Q: The target is the HTH-type transcriptional repressor FabR from Hyphomicrobiales: MAGLQKAKSEETHRRVLEAAISAVEAGGLDAVNIRKIAAEAGYSVGSVYKHFGDQDELLLAVNSVTLGRIREKMSEAIDQADDPVVQMKVLAQTYLDFARANRNLWTTLFAHQLPEDKAVPEEHIQENISLLEFIAVPLKALNPDLEDNFLAARTRTCFAAVHGLVTISLEARFVGLSGEEIDREMMYLVERLSGR

The starting minibinder is: SESPYGFSLKTLAHNPTHTSLLGFNAEQKEALRRAVDAKTIEEVDELMAFAKREGNRILQSLIAIARKRLAEKLAAQ

In silico complex, binder last:
């Protein structure tokens, strides 16, 4: 009895989350509405609240899925390369490609403002560690004598640089890059970051 | 089950590479290690107060997980 009820509860959670992901894919952050998600998933609003206490918790769950998809793409991409500079380049290209192909999911990941009284979910923390570790590994190979604290800071700096270029360019700001210019200048940036 | 990837809070707390990637300083790393190894809820709550003073939301979240697990362990005795 307990095992069946747990399996049924997990399926409801999954279906509600899938409906929320689809809503974000179609309409971004503003498309997430508990009442609309309940209707789309075929559940009562009360059932949805049993699984997600509020809209912030639902958005955190969506964002954790987005982080996991990025991690999967990066894992696939880095498996194709052995050279550390090439690894840095494929990671950056994968991030850019993901952001362009999944703009609404990607934008929601960074636009969502978590209230100060909400805890960061364990899954979110783990996905962030995994993503940073993808960068840290080739960076260590390129800088084998770099102390761990400096390596960790350099890893976060490399992410910030790549993220900044993607963000400013995809928001179509005056100083952003466009078209093939983004791809070209991303590779230039990463070549400089990969220097000894 | 909270993580499909076999997340271990104890392993994280004793992994200086991972805690450095999260941007933790030495005091924050020590607070996490102490919270994971704590035997009383009172000690974990003191470490949570430290994490709040530091303004480190990741540390607060990890200490909250440690607190929940300790409470469950104590209730099972």
């Amino acid at each position: 009895m307990a095992g069946l009820q747990k399996a049924k509860s997990e399926e409801t959670h999954r279906r509600v989350l899938e409906a929320a992901i689809s809503a974000v894919e179609a309409g971004g952050l503003d498309a997430v509405n508990i009442r609309k998600i309940a209707a789309e998933a075929g559940y009562s609003v009360g059932s949805v609240y049993k699984h997600f206490g509020d809209q912030d918790e639902l958005l955190l769950a969506v964002n954790s899925v987005t982080l996991g998809r990025i991690r999967e793409k990066m894992s696939e991409a880095i498996d194709q390369a052995d050279d550390p500079v090439v690894q840095m380049k494929v990671l950056a290209q994968t991030y850019l490609d993901f952001a362009r192909a999944n703009r609404n999911l990607w934008t929601t990941l960074f636009a969502h403002q978590l209230p100060e009284d909400k805890a960061v979910p364990e899954e979110h923390i783990q996905e962030n560690i995994s993503l940073l570790e993808f960068i840290a590994v080739p960076l260590k190979a390129l800088n084998p004598d770099l102390e761990d604290n400096f390596l960790a800071a350099r890893t976060r700096t490399c992410f910030a640089a790549v993220h900044g270029l993607v963000t400013i360019s995809l928001e179509a700001r005056f100083v952003g890059l466009s078209g093939e210019e983004i791809d070209r200048e991303m590779m230039y940036l990463v070549e400089r970051l990969s220097g000894r | 089950s909270e993580s499909p990837y076999g997340f271990s809070l104890k392993t994280l707390a004793h992994n200086p590479t991972h805690t450095s990637l999260l941007g933790f300083n030495a005091e924050q790393k020590e607070a996490l290690r102490r919270a994971v190894d704590a035997k009383t809820i009172e000690e974990v709550d003191e470490l949570m107060a430290f994490a709040k003073r530091e303004g480190n939301r990741i540390l607060q979240s990890l200490i909250a997980i440690a607190r929940k697990r300790l409470a469950e362990k104590l209730a099972a005795q």

A: All structures and binding outcomes here are computed predictions, untested by experiment.

Q: In binder helix 2, Thr17 grazes target Asp148, while His18 contacts Ile129 and hydrogen-bonds to Glu133. How do you rate Thr17→Leu + His18→Arg?

A: Beneficial, by prediction, so this becomes the running best. Leu17 nestles against target Asp148, Leu151 and Ala152; Arg18 keeps Ile129 and forms a salt bridge with Glu133. Nonpolar burial and charge pairing may both contribute.

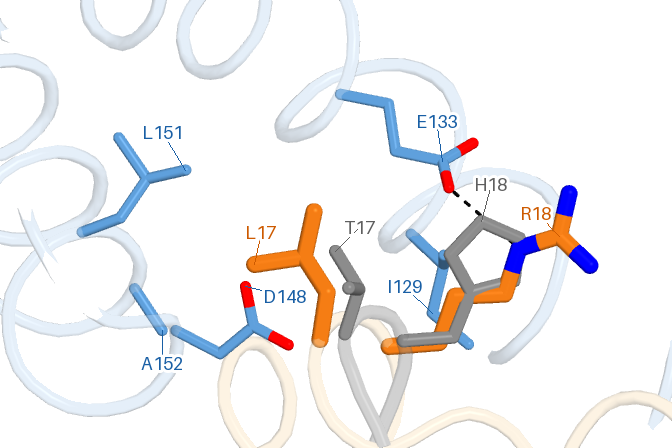
Thr17→Leu + His18→Arg (old side chains gray, new orange) beside target Glu133 and Leu151 (blue). Throughout, dashed lines are the polar contacts of just the one model drawn; the text counts only contacts that most of the models share.

Q: Binder Leu21, in helix 2, rests against target Leu132, Ala152 and Thr155. Would Leu21→Phe leave binding unaffected?

A: No, predicted binding drops sharply, and no reliable bound arrangement emerges. The rigid ring is probably too bulky here.

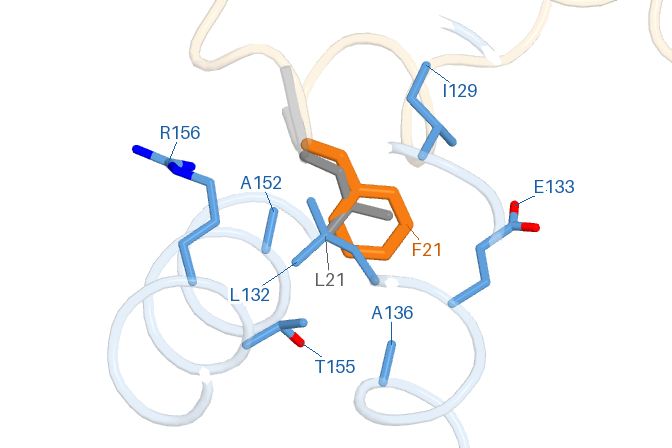
Leu21→Phe beside target Leu132, Ala152 and Thr155.

Q: Binder loop residue Tyr5 hydrogen-bonds to target Arg71 and Glu127, Arg18 pairs with target Glu133, and helix 5's Arg57 hydrogen-bonds to target backbone at Leu114 and Pro115. Would Tyr5→Phe + Arg18→Leu + Arg57→Pro tighten or loosen the grip?

A: Loosen it greatly, as modelled. Phe5 and Leu18 still touch the target, but all those polar links disappear. Proline may also distort the helix.

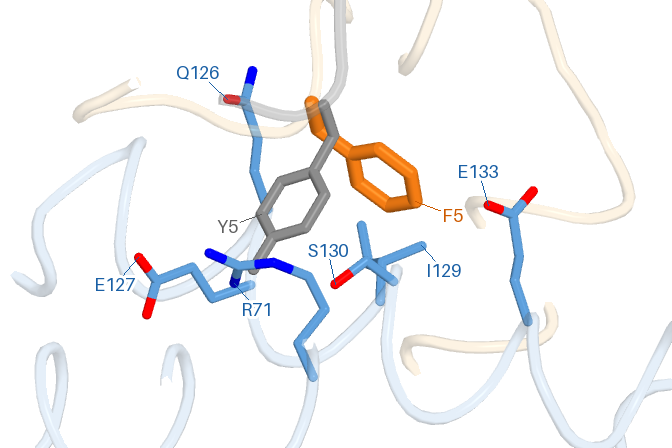
Tyr5→Phe beside target Arg71, Gln126 and Glu127.

Q: Binder Arg57 also lies against target Leu114, Glu116 and Val120. Does Arg57→Phe alone beat the running best?

A: No, it is predicted to bind more poorly. Phe57 touches only target Glu116, and its inability to donate hydrogen bonds to backbone carbonyls likely matters.

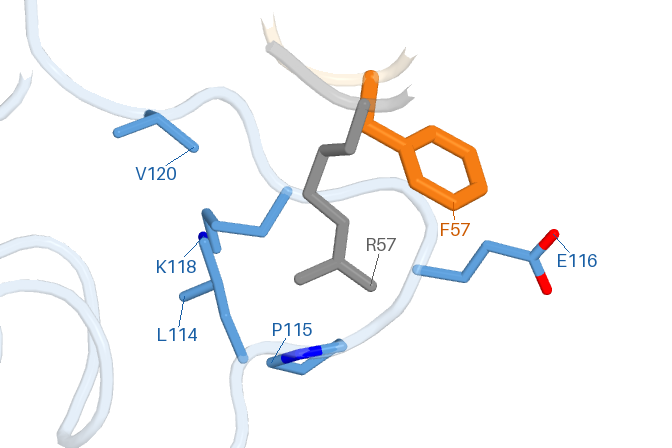
Arg57→Phe beside target Leu114, Pro115 and Glu116.

Q: Binder Ser20, in helix 2, hydrogen-bonds to target Asn149. Would Ser20→Ala make a stronger or weaker binder?

A: Stronger, by prediction, and it is carried forward. Ala20 loses that bond and only brushes target Asp148, Asn149, Ala152 and Arg156. Contacts don't explain the gain, though alanine's preference for helices might.

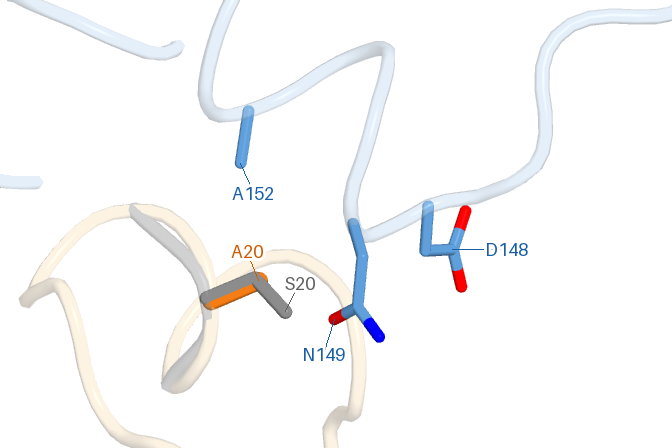
Ser20→Ala beside target Asp148, Asn149 and Ala152.

Q: Binder Leu17 covers target Leu151 and Ala152, and Arg18 pairs with target Glu133. Is Leu17→Lys + Arg18→Tyr tolerated?

A: No, predicted affinity falls. Lys17 leaves the nonpolar patch, and Tyr18 stays in contact but cannot form the salt bridge. Either loss could be responsible.

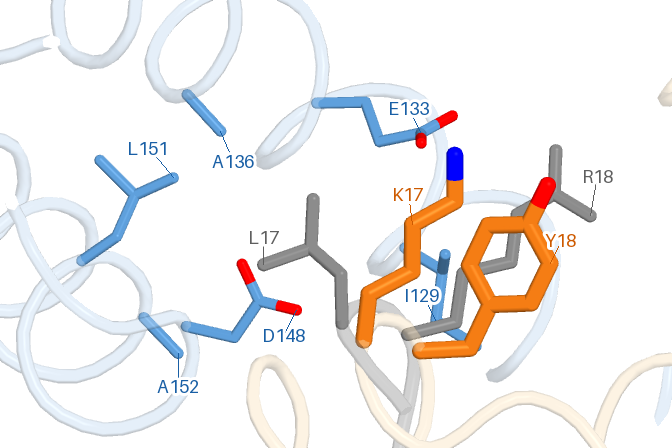
Leu17→Lys + Arg18→Tyr beside target Glu133 and Leu151.

Q: Gln60 and Ala64, in binder helix 5, make no lasting target contact. How do you rate Gln60→Arg + Ala64→Lys?

A: About neutral in the predictions, so the running best stands. Arg60 hydrogen-bonds to target Glu116's backbone and Lys64 grazes Ala119, apparently adding little.

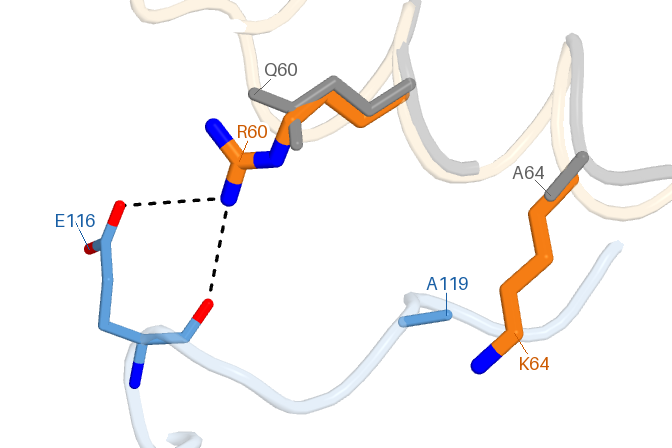
Gln60→Arg + Ala64→Lys beside target Glu116 and Ala119.

Q: Binder Leu17 covers the target's Leu151 patch; in helix 5, Leu62 and Ile65 touch target Ile125 and Glu122, respectively. Would Leu17→Met + Leu62→Pro + Ile65→Lys leave binding unchanged?

A: No, computed binding falls steeply. Met17 still reaches the patch and Lys65 pairs with target Glu122, but Pro62 leaves Ile125 and contacts elsewhere slip. Proline disrupting helix 5 is a plausible cause, though not isolated.

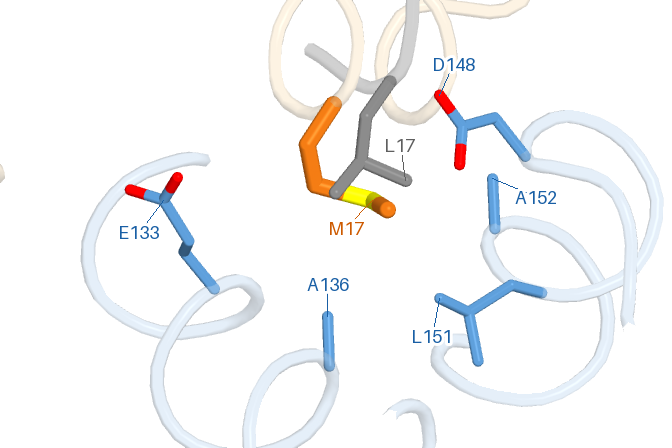
Leu17→Met beside target Ala136, Asp148 and Leu151.

Q: Binder Arg18 pairs with target Glu133, Ala20 skims target Asn149, and helix 5's Ile58 meets target Val120 and Ile125. Would Arg18→Glu + Ala20→Leu + Ile58→Met tighten or loosen the hold?

A: The predicted hold is far looser, with no dependable placement of the binder. Repulsion from target Glu133 or crowding at binder position 20 could contribute.

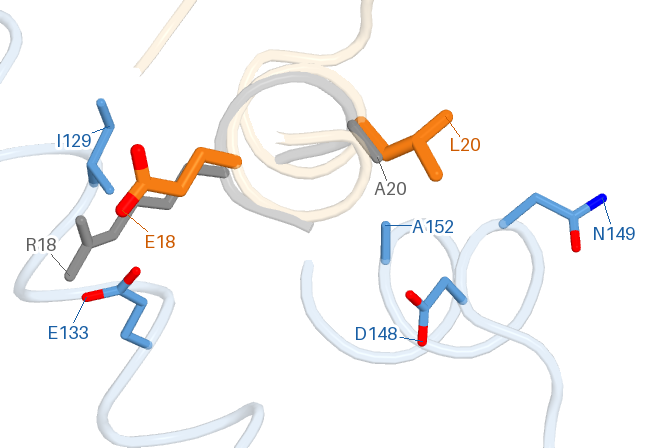
Arg18→Glu + Ala20→Leu beside target Glu133 and Asn149.

Q: Binder Ile65 leans on target Glu122. Is the Ile65→Thr candidate better than the running best?

A: No, they are predicted to be on par, and it isn't kept. Thr65 still touches target Glu122, as binder Leu9 now does, suggesting that isoleucine's extra bulk is dispensable.

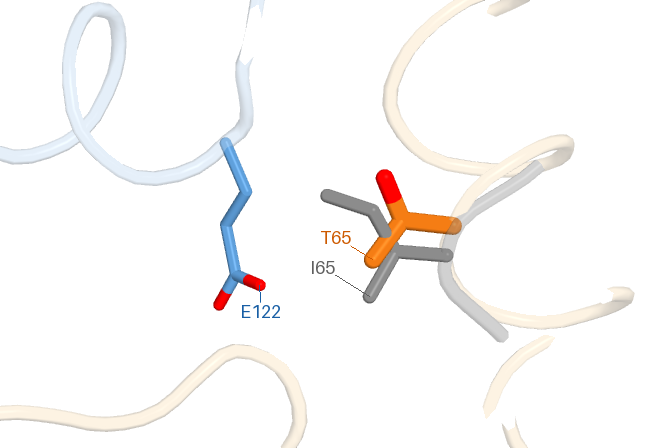
Ile65→Thr beside target Glu122.

Q: Binder loop residue Ser8 has no persistent target contact. Would Ser8→Thr bind more strongly or weakly?

A: More weakly, as modelled. Thr8 has none either, so contacts leave this unexplained; its branched side chain might alter the loop's shape.

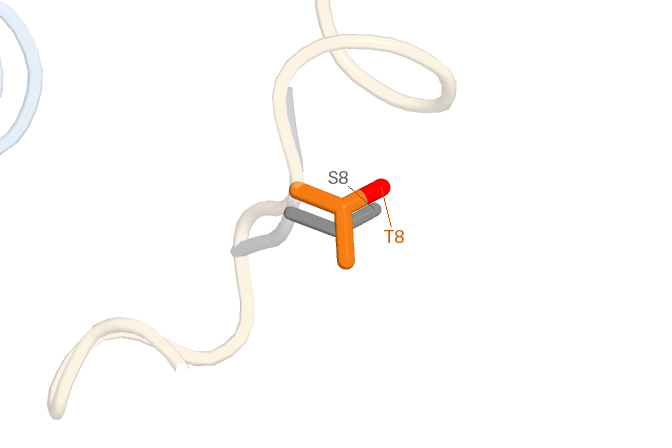
Ser8→Thr, with no target residue close enough to draw.

Q: Binder Ala49, in helix 4, and Gln60 lack stable target contacts, while Ile65 touches target Glu122. Is Ala49→Glu + Gln60→Arg + Ile65→Thr tolerated?

A: Yes, predicted affinity even improves, giving a new running best. Arg60 forms a salt bridge with target Glu116, Thr65 keeps Glu122, and Glu49 finds no steady partner. The bridge may help, but Arg60 and Thr65 each appear in earlier neutral candidates, so no single substitution earns the credit.

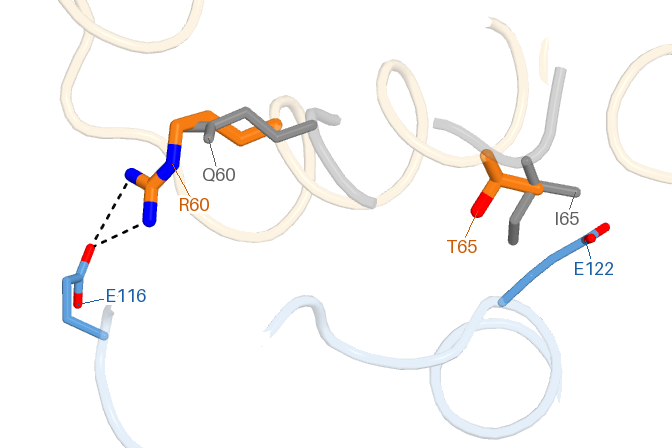
Gln60→Arg + Ile65→Thr beside target Glu116 and Glu122.

Q: Binder Tyr5 bonds to target Arg71 and Glu127; helix 1's Leu9 and helix 5's Arg69 both engage target Glu122. How do you rate Tyr5→Ser + Leu9→Asn + Arg69→His?

A: Very harmful, by prediction. Asn9 preserves leucine's contacts, but Ser5 and His69 disengage. Losing tyrosine's ring and hydrogen bonds along with arginine's salt bridge probably accounts for it.

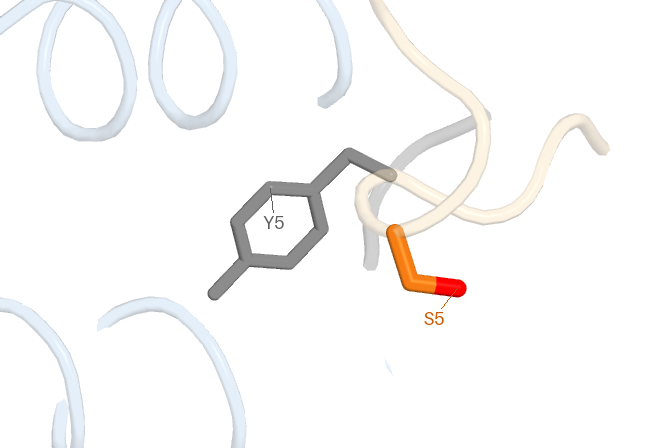
Tyr5→Ser, with the old binder overlaid on the new pose and no target residue close enough to draw.

Q: Binder Leu17 sits against target Asp148, Leu151 and Ala152. Is it true that Leu17→Asn makes no difference?

A: No, binding is expected to drop. Asn17 retains only target Asp148, suggesting that the Leu151 and Ala152 patch needs a nonpolar partner.

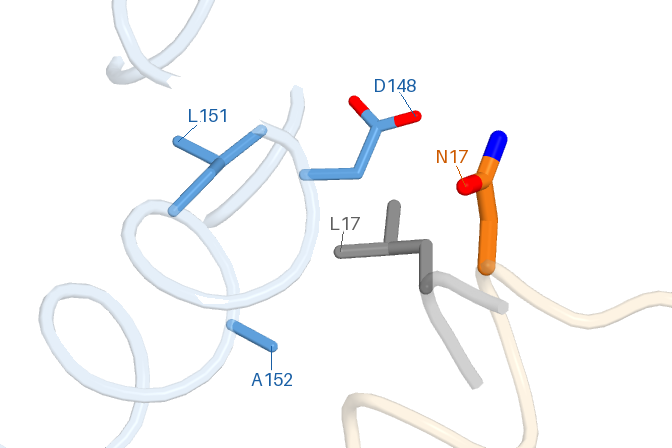
Leu17→Asn beside target Asp148, Leu151 and Ala152.

Q: Binder Leu17 covers that patch, Arg18 pairs with target Glu133, and Arg57 holds the target's loop backbone. Would Leu17→Phe + Arg18→Gln + Arg57→Glu tighten or loosen binding?

A: Loosen it, the predictions say. Phe17 still covers the patch, but Gln18 trades the salt bridge for a hydrogen bond, and Glu57 loses the backbone bonds. The missing arginines seem the likelier cause.

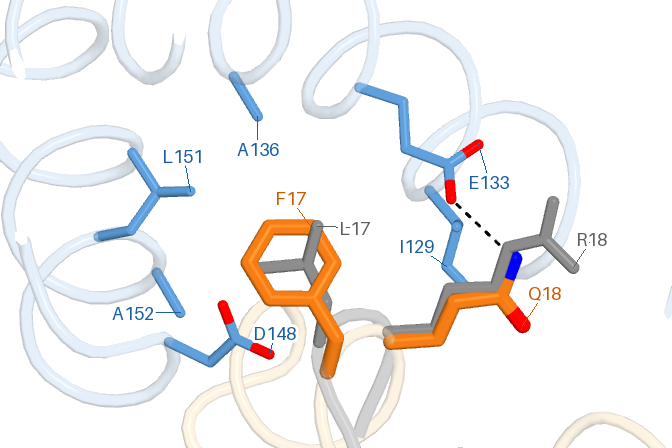
Leu17→Phe + Arg18→Gln beside target Glu133 and Leu151.

Q: Binder Arg18 and Arg60 pair with target Glu133 and Glu116, and Arg57 grips that loop. Does Arg18→Leu + Arg57→Pro + Arg60→Gln outdo the running best?

A: No, its predicted binding is far poorer. Leu18 still touches target Ile129 and Glu133, but both salt bridges vanish and Pro57 lets go of the loop. These losses probably compound.

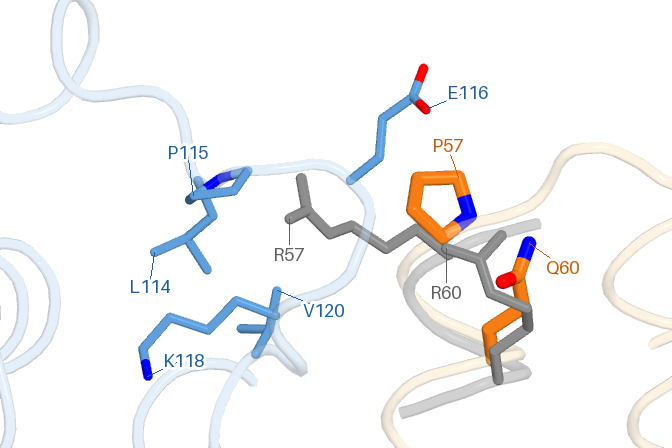
Arg57→Pro + Arg60→Gln beside target Leu114, Pro115 and Glu116.

Q: Binder Tyr5 bonds to target Arg71 and Glu127, and Leu17 covers the nonpolar patch. Would Tyr5→Phe + Leu17→Lys be stronger or weaker?

A: Weaker, as computed. Without the hydroxyl, Phe5 merely grazes those partners, and Lys17 keeps only target Asp148. Both changes may contribute.

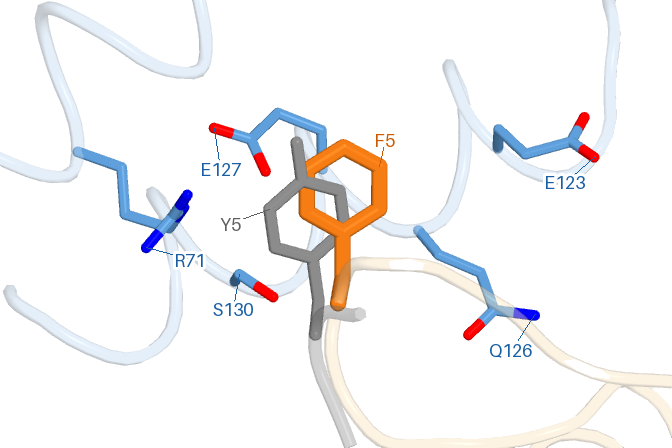
Tyr5→Phe beside target Arg71, Glu127 and Ser130.

Q: Which design is best overall?

A: The one carrying Thr17→Leu + His18→Arg + Ser20→Ala + Ala49→Glu + Gln60→Arg + Ile65→Thr. Its interface is confidently modelled, and it is predicted to bind far better than the start: SESPYGFSLKTLAHNPLRTALLGFNAEQKEALRRAVDAKTIEEVDELMEFAKREGNRILRSLIATARKRLAEKLAAQ

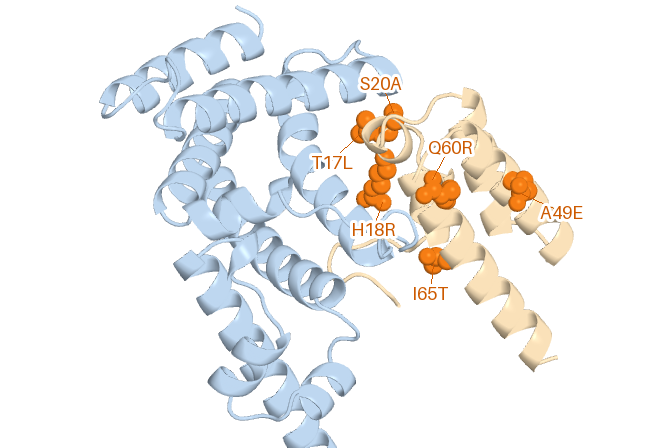
The final complex, with the target pale blue, the binder pale orange and substituted side chains as orange spheres.

Q: What does this target want from a binder?

A: The predictions favor nonpolar contacts bordered by positive charges. On binder helix 2, that means leucine at 17 for target Leu151 and Ala152, leucine at 21 for target Leu132 and Thr155, a small alanine at 20, and arginine at 18 for target Glu133. Binder Phe7, Leu12, Leu22, Ile58 and Leu62 together cover target Val120, Ile125 and Ile129, though none is varied alone.

Around that core, the favored design has Tyr5 hydrogen-bonding to target Arg71 and Glu127, Arg57 donating hydrogen bonds to the target's loop backbone, and Arg60 and Arg69 pairing with target Glu116 and Glu122. Binder position 65 accepts isoleucine or threonine.

The predictions disfavor phenylalanine at binder positions 21 and 57, polar residues at 17, and threonine at 8. Prolines in helix 5 and replacements for Arg18 also look risky, although that evidence comes only from combined substitutions.